Substitutions in a helical minibinder against a DUF3820 family protein

A phenylalanine, set among leucines and isoleucines on a largely helical surface, was the landmark of the binding site. It belonged to the target, a DUF3820 family protein from Chitinophagaceae, which was paired with an 85-residue minibinder. All structures and binding outcomes here were computed, and none was checked by experiment.

Target sequence: MEFAQPDREIFQQLVTMKMPFGKYKDVLLCDLPVSYLEWFQRKGFPDGKLGMLLATVYEIKLNGLTGLLTPLKGK

Starting binder: EEEEEEEEEEARRRWLGNFFGFVFEQIEDMRARGQRARVRRILRRLIRFLERLLRRTPRRFRRTRRFLRYLLEQLERMLEQLRNQ

Computed backbone of the complex, before any changes:
Amino acid sequence: MEFAQPDREIFQQLVTMKMPFGKYKDVLLCDLPVSYLEWFQRKGFPDGKLGMLLATVYEIKLNGLTGLLTPLKGK
Amino acid sequence: EEEEEEEEEEARRRWLGNFFGFVFEQIEDMRARGQRARVRRILRRLIRFLERLLRRTPRRFRRTRRFLRYLLEQLERMLEQLRNQ
Repeated sequence: MEFAQPDREIFQQLVTMKMPFGKYKDVLLCDLPVSYLEWFQRKGFPDGKLGMLLATVYEIKLNGLTGLLTPLKGK
Repeated sequence: EEEEEEEEEEARRRWLGNFFGFVFEQIEDMRARGQRARVRRILRRLIRFLERLLRRTPRRFRRTRRFLRYLLEQLERMLEQLRNQ
């Protein structure tokens, strides 16, 4: 199966959005330490878009997939 | 309520579709460059990633679960094709 041409703006937020609060405020979501993301996993990710992005970053880092984000960062 | 939940699940499915479209492009570029070991490793990791998402997705979100299973099938097919090369 082939997907429609991806809309890169939707998922580029992983490498452009910054944490809006907390210990790592203003750090890019993709740069957050795994230990910090594990804390959210245990306590519950925030509702809405931020929580979805944090959970995604966590799973990407946990599964060793961060190299897939490199082309987005170079843009 | 239920409508808001479905709208969020639709947005999640759309996000996943765009993300995996990008991922498949990267995988095809790596395959074209002969990076078979890297592609194999990435495919296995993506399968684990989707299996975790499927386990965490409530059964009432049938469209999301169906989409996740579909993605898993595509990744497994790609992994098998790489083995046969």

In the starting model, binder helix 1 laid W15, N18, F19 and F22 against that phenylalanine, target F11. Helix 2 covered target E59, N63, L65 and L68, and helix 3 reached only target F3. Each round made substitutions in the parent, meaning the best binder up to that point, and was judged against it.

Round 1 tried W15→V + L16→Y, and predicted binding was essentially unchanged. The tryptophan had touched target I10, F11, L14, M52 and T56 and hydrogen-bonded to the I10 backbone. Valine kept only M52, while the tyrosine grazed target T56. A new hydrogen bond from binder Q26 to the target L68 backbone may have offset some of the loss. The starting design remained the parent.

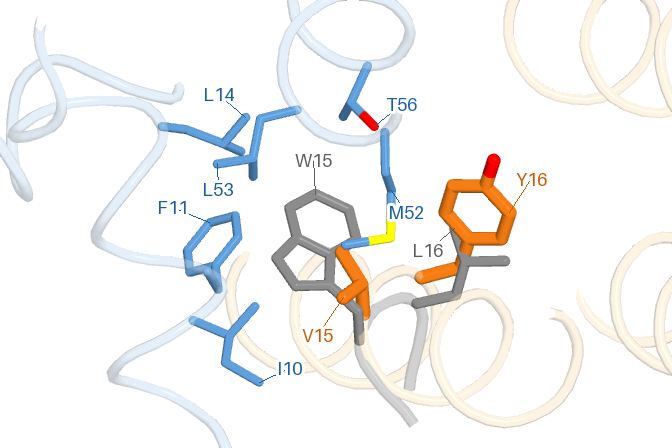
W15→V + L16→Y near target I10, F11, L14, M52 and T56, with old side chains in gray, new ones in orange and target residues in blue. In every panel, a dashed line is a polar contact in that particular model; the text follows the consensus of the predictions, so the two can differ.

In round 2, F20→Y + R48→M reduced predicted binding. The original residues had only brushed target F3 and N63, respectively, yet the variant could not be placed reliably on the target. Such marginal contacts did not explain the loss.

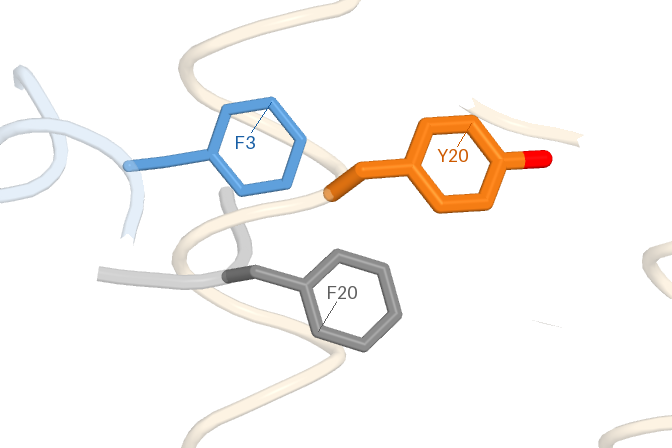
F20→Y beside target F3.

Round 3, A11→L + W15→V, was expected to help and became the parent. Where alanine had made no lasting contact, leucine reached target I10 and M52, which the valine also touched. Binder R14 gained a salt bridge to target D7, and the bond from binder Q26 appeared again. Since valine had brought no gain in round 1, the leucine plausibly mattered, with two aliphatic side chains sharing a nonpolar patch once covered by tryptophan. Neither was tested alone.

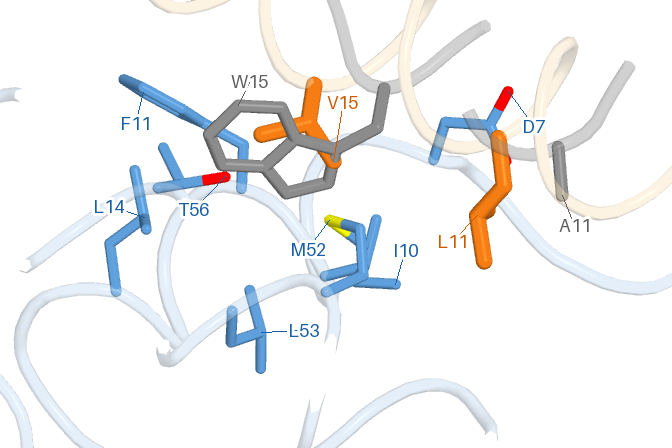
A11→L + W15→V near target D7, I10, F11, L14 and M52.

Round 4 introduced F19→H + F49→M, which sharply reduced predicted binding. Binder F19 had rested on target F11, I60 and L69, and binder F49 on target E59, I60, N63 and L65. No dependable complex was obtained. A polar histidine and a flexible methionine probably filled these spaces less well than phenyl rings, though their effects could not be separated.

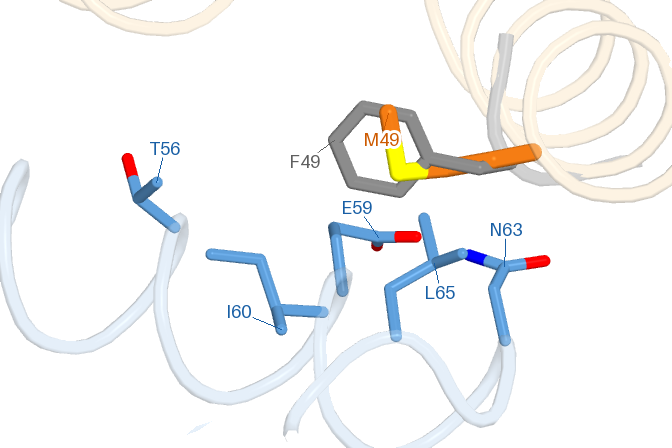
F49→M among target E59, I60, N63 and L65.

With R14→E + R56→N in round 5, predicted binding improved, and both were carried forward. The arginines had formed salt bridges with target D7 and E59, respectively. Afterward, the glutamate had no stable partner and the asparagine only skimmed E59. Binder E8 gained contact with target G48, while binder L11 left target I10 and M52. The contacts did not account for the gain, but those two salt bridges were evidently dispensable.

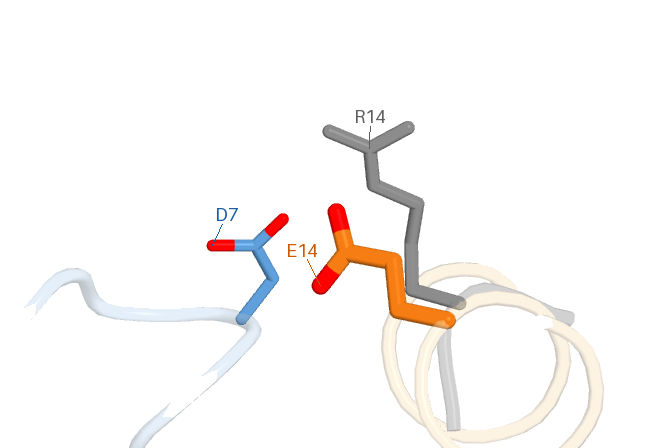
R14→E beside target D7.

Round 6 paired N18→E + L46→V and was expected to hurt considerably. The glutamate kept the asparagine's contact with target F11 and added R8, and valine still met target L65. Elsewhere, binder V15, F19 and Q26 lost interactions with target L14, L69 and L68, respectively. Despite new contacts from binder L11 and R48, this suggested a poorer seating of helix 1.

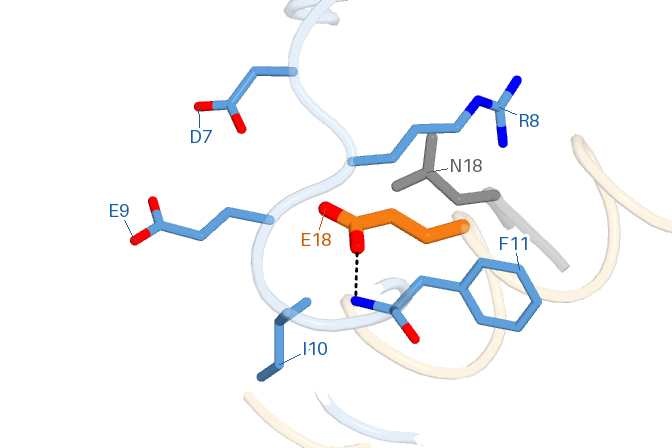
N18→E near target D7, R8, I10 and F11.

In round 7, L46→V + Q81→E reduced predicted binding. Binder position 81 stayed off the interface, and valine retained target L65. Binder F19 and Q26 suffered the same losses as in round 6, and binder V23 parted from target L68. The recurrence hinted that leucine's length at position 46 supported the neighboring helix.

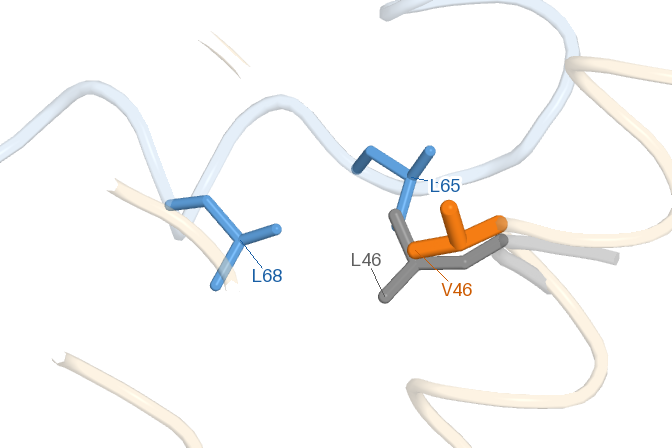
L46→V beside target L65 and L68.

Round 8 tested L16→Y + N18→E, a pair expected to hurt. Tyrosine reached target M52 from a previously unengaged position, and the glutamate again touched target R8 and F11. However, binder E8, V15 and L53 lost target G48, L14 and E59, respectively. The added contacts apparently did not repay these losses.

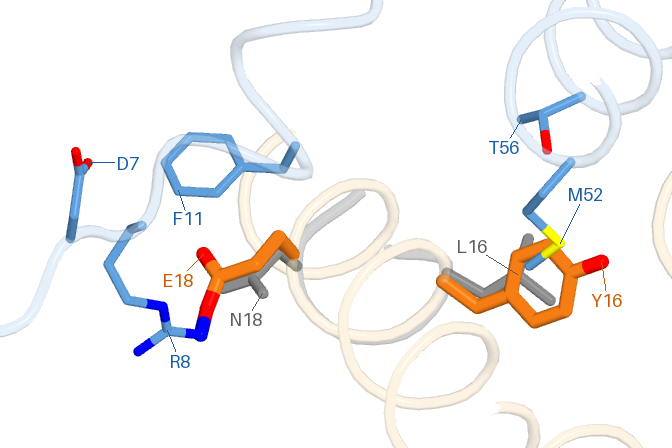
L16→Y + N18→E near target D7, R8, F11, M52 and T56.

For N18→E + F49→A, in round 9, predicted binding was greatly reduced. The model found no convincing arrangement of the two chains. Alanine could hardly replace a ring spanning target E59, I60, N63 and L65, although the glutamate introduced beside target F11 may have shared the blame.

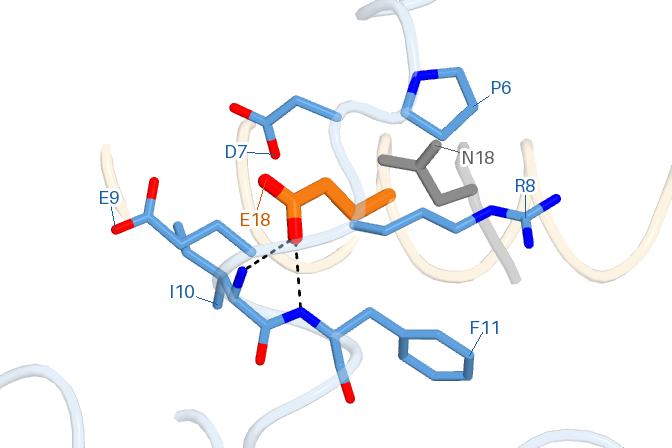
N18→E alongside target P6 through F11.

Round 10, R12→Q + L53→R, was expected to hurt badly. Binder R12 had lain against target M52 and binder L53 against target E59, and the variant's placement was too uncertain to assign contacts. Arginine near a glutamate might look attractive, but any such attraction was apparently too little to replace the original packing.

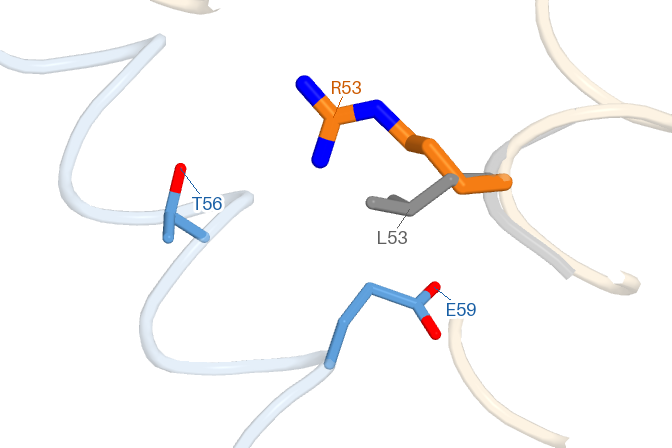
L53→R near target T56 and E59, with the variant laid onto the parent's pose.

Round 11 brought R52→K + L53→F and a steep reduction in predicted binding. Lysine preserved the salt bridge to target E59 but lacked arginine's contact with target L62. Phenylalanine touched E59 as leucine had. Shorter reach at one position or extra bulk at the other may have mattered, but the small contact changes did not explain so large a drop.

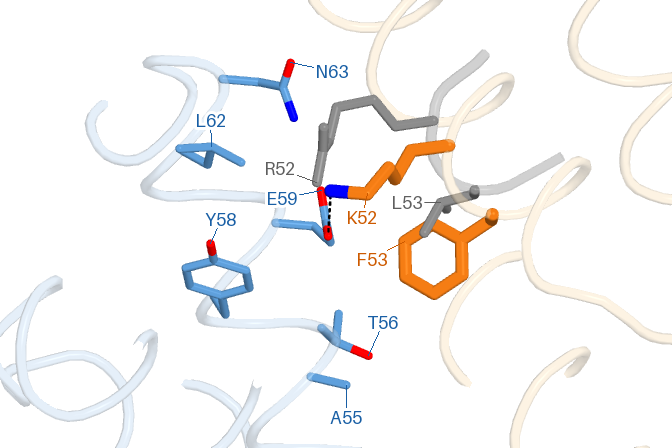
R52→K + L53→F near target T56, Y58, E59, L62 and N63.

In round 12, G21→S + I42→T improved predicted binding and gave a new parent. Binder position 21 had no persistent target contact before or after, and threonine kept isoleucine's contact with target L68. Binder N18 gained a hydrogen bond to the target D7 backbone and binder L11 returned to target I10, although binder E14 now sat near the similarly charged D7. Replacing a flexible glycine may have steadied helix 1, but neither substitution was isolated.

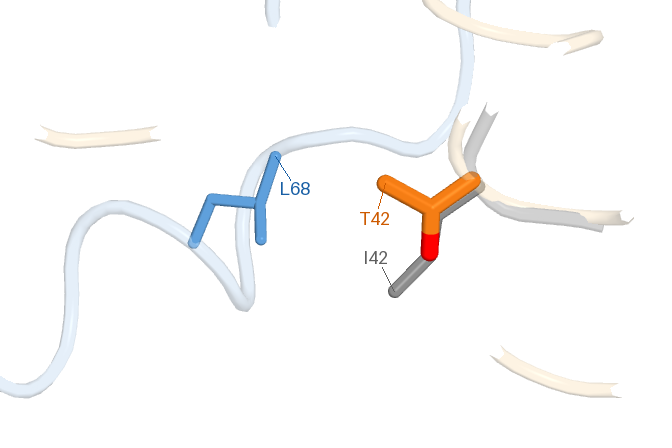
I42→T beside target L68.

Round 13 combined R12→S + N18→E, and predicted binding was much reduced. Serine scarcely reached target M52, where arginine had packed. The glutamate traded the backbone bond with target D7 for one with F11 and also touched target R8. Binder V15 lost target L14, as in rounds 6 and 8, suggesting that the longer, charged side chain at 18 disturbed nearby packing.

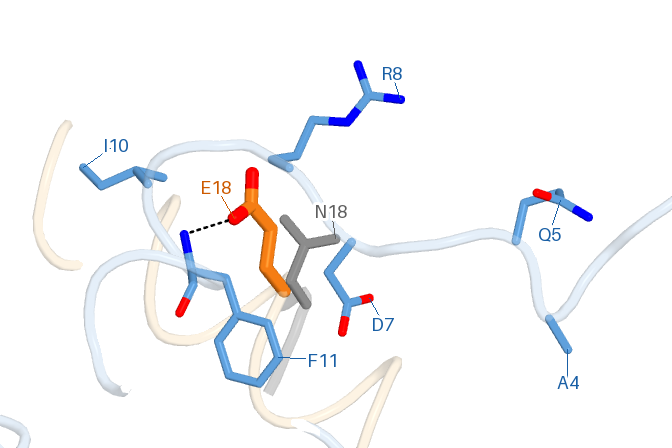
N18→E near target Q5, D7, R8, I10 and F11.

F49→A + Q74→E, in round 14, was expected to hurt severely. No trustworthy binding mode emerged. Because binder Q74 had made no sustained target contact, the likelier cause was removal of the ring lying over target I60 and L65.

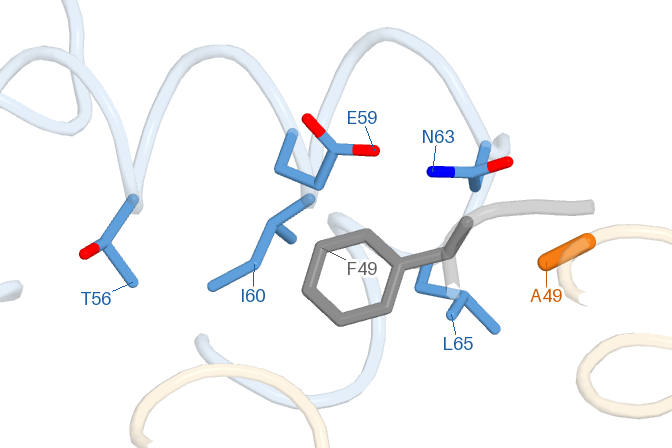
F49→A among target E59, I60, N63 and L65.

Round 15 tried E8→I + F49→H, which strongly reduced predicted binding. Isoleucine lost the glutamate's contact with target G48. Histidine hydrogen-bonded to target E59 and touched L62 and N63, but gave up I60 and L65, and the binder shifted on the target. A polar bond seemed a poor exchange for nonpolar coverage here.

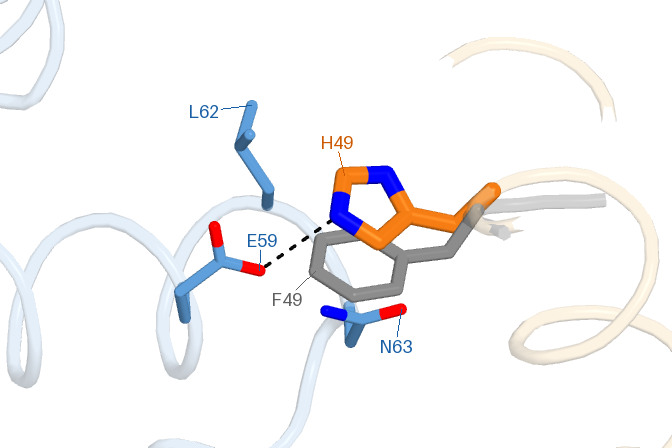
F49→H near target E59, L62 and N63, with the parent binder laid onto the new pose.

Round 16, F22→L + F24→M, was expected to hurt. Binder F22 had bridged target F11, P71 and L72, whereas leucine reached only F11. Binder position 24 was off the interface in both designs, and binder N18 lost its bond to target D7. The broad ring at 22 probably spanned the two target helices better.

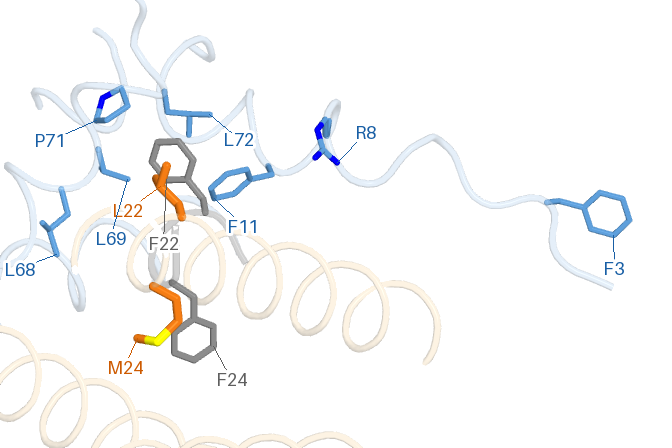
F22→L + F24→M with target F3, F11, L68, P71 and L72.

In round 17, E8→D + M30→K left predicted binding reduced. The shorter aspartate made only glancing contact with target G48, and lysine lost methionine's faint touch on target L68. Both edges of the interface may have loosened.

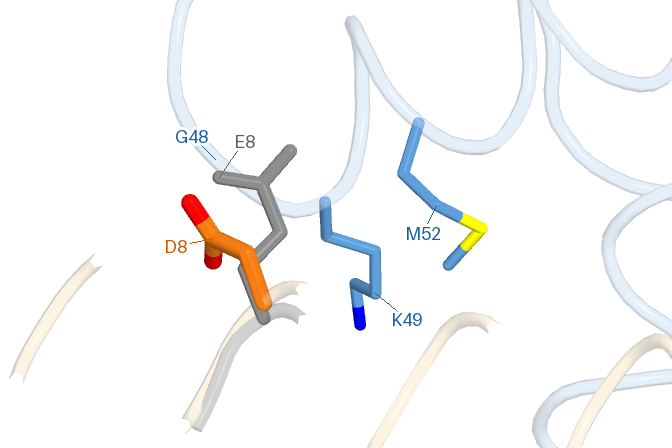
E8→D near target G48, K49 and M52.

Round 18 tested R12→F + L53→F, and predicted binding was heavily reduced. The first ring kept target M52, and the second kept target E59 and added T56. Meanwhile, binder E8 and F19 lost target G48 and L69, respectively. The rigid rings may have fitted locally at the expense of packing farther away.

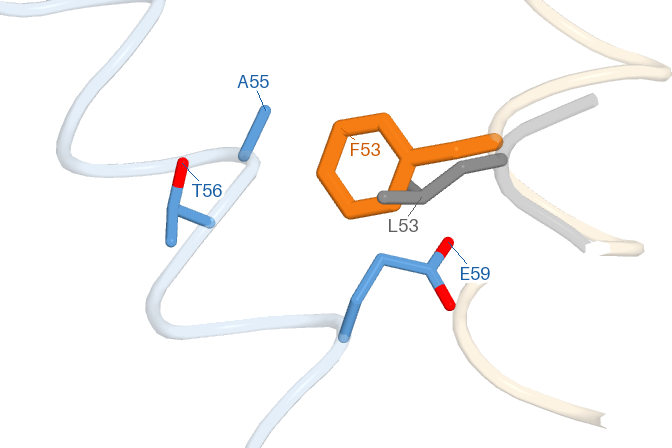
L53→F near target A55, T56 and E59.

The best design was therefore the one from round 12, carrying A11→L + R14→E + W15→V + G21→S + I42→T + R56→N. Its predicted binding was greatly improved over the start, and its interface was modelled with confidence.

Final binder: EEEEEEEEEELRREVLGNFFSFVFEQIEDMRARGQRARVRRTLRRLIRFLERLLRNTPRRFRRTRRFLRYLLEQLERMLEQLRNQ

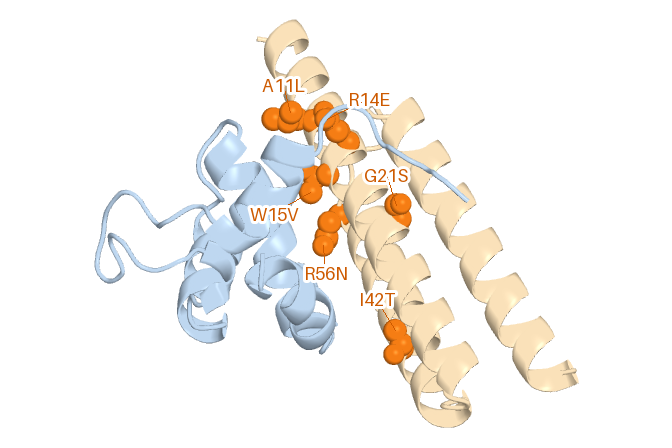
The final complex, with the target in pale blue, the binder in pale orange and side chains that differ from the start as orange spheres.

Overall, the predictions favored two helices presenting a core of phenylalanines: binder F19 against target F11, I60 and L69, binder F22 across target F11, P71 and L72, and binder F49 over target I60 and L65. The case was strongest for F49, since every pair that replaced it, whether with methionine, alanine or histidine, greatly reduced predicted binding. Around the core, they favored aliphatic L11 and V15 on the binder facing target I10 and M52, and leucines at binder positions 46 and 53.

At the rim, the favored binder used N18, Q26 and R45 to hydrogen-bond to the target backbone at D7, L68 and G64. Its R52 paired with target E59 while reaching L62, and its long E8 and R12 side chains reached target G48 and M52. Because substitutions came in pairs, these preferences remained inferences. Within that limit, the predictions argued against smaller or more polar replacements for the core rings, glutamate at binder position 18, valine at 46, and phenylalanine or arginine at 53. They favored preserving the nonpolar fit over collecting salt bridges.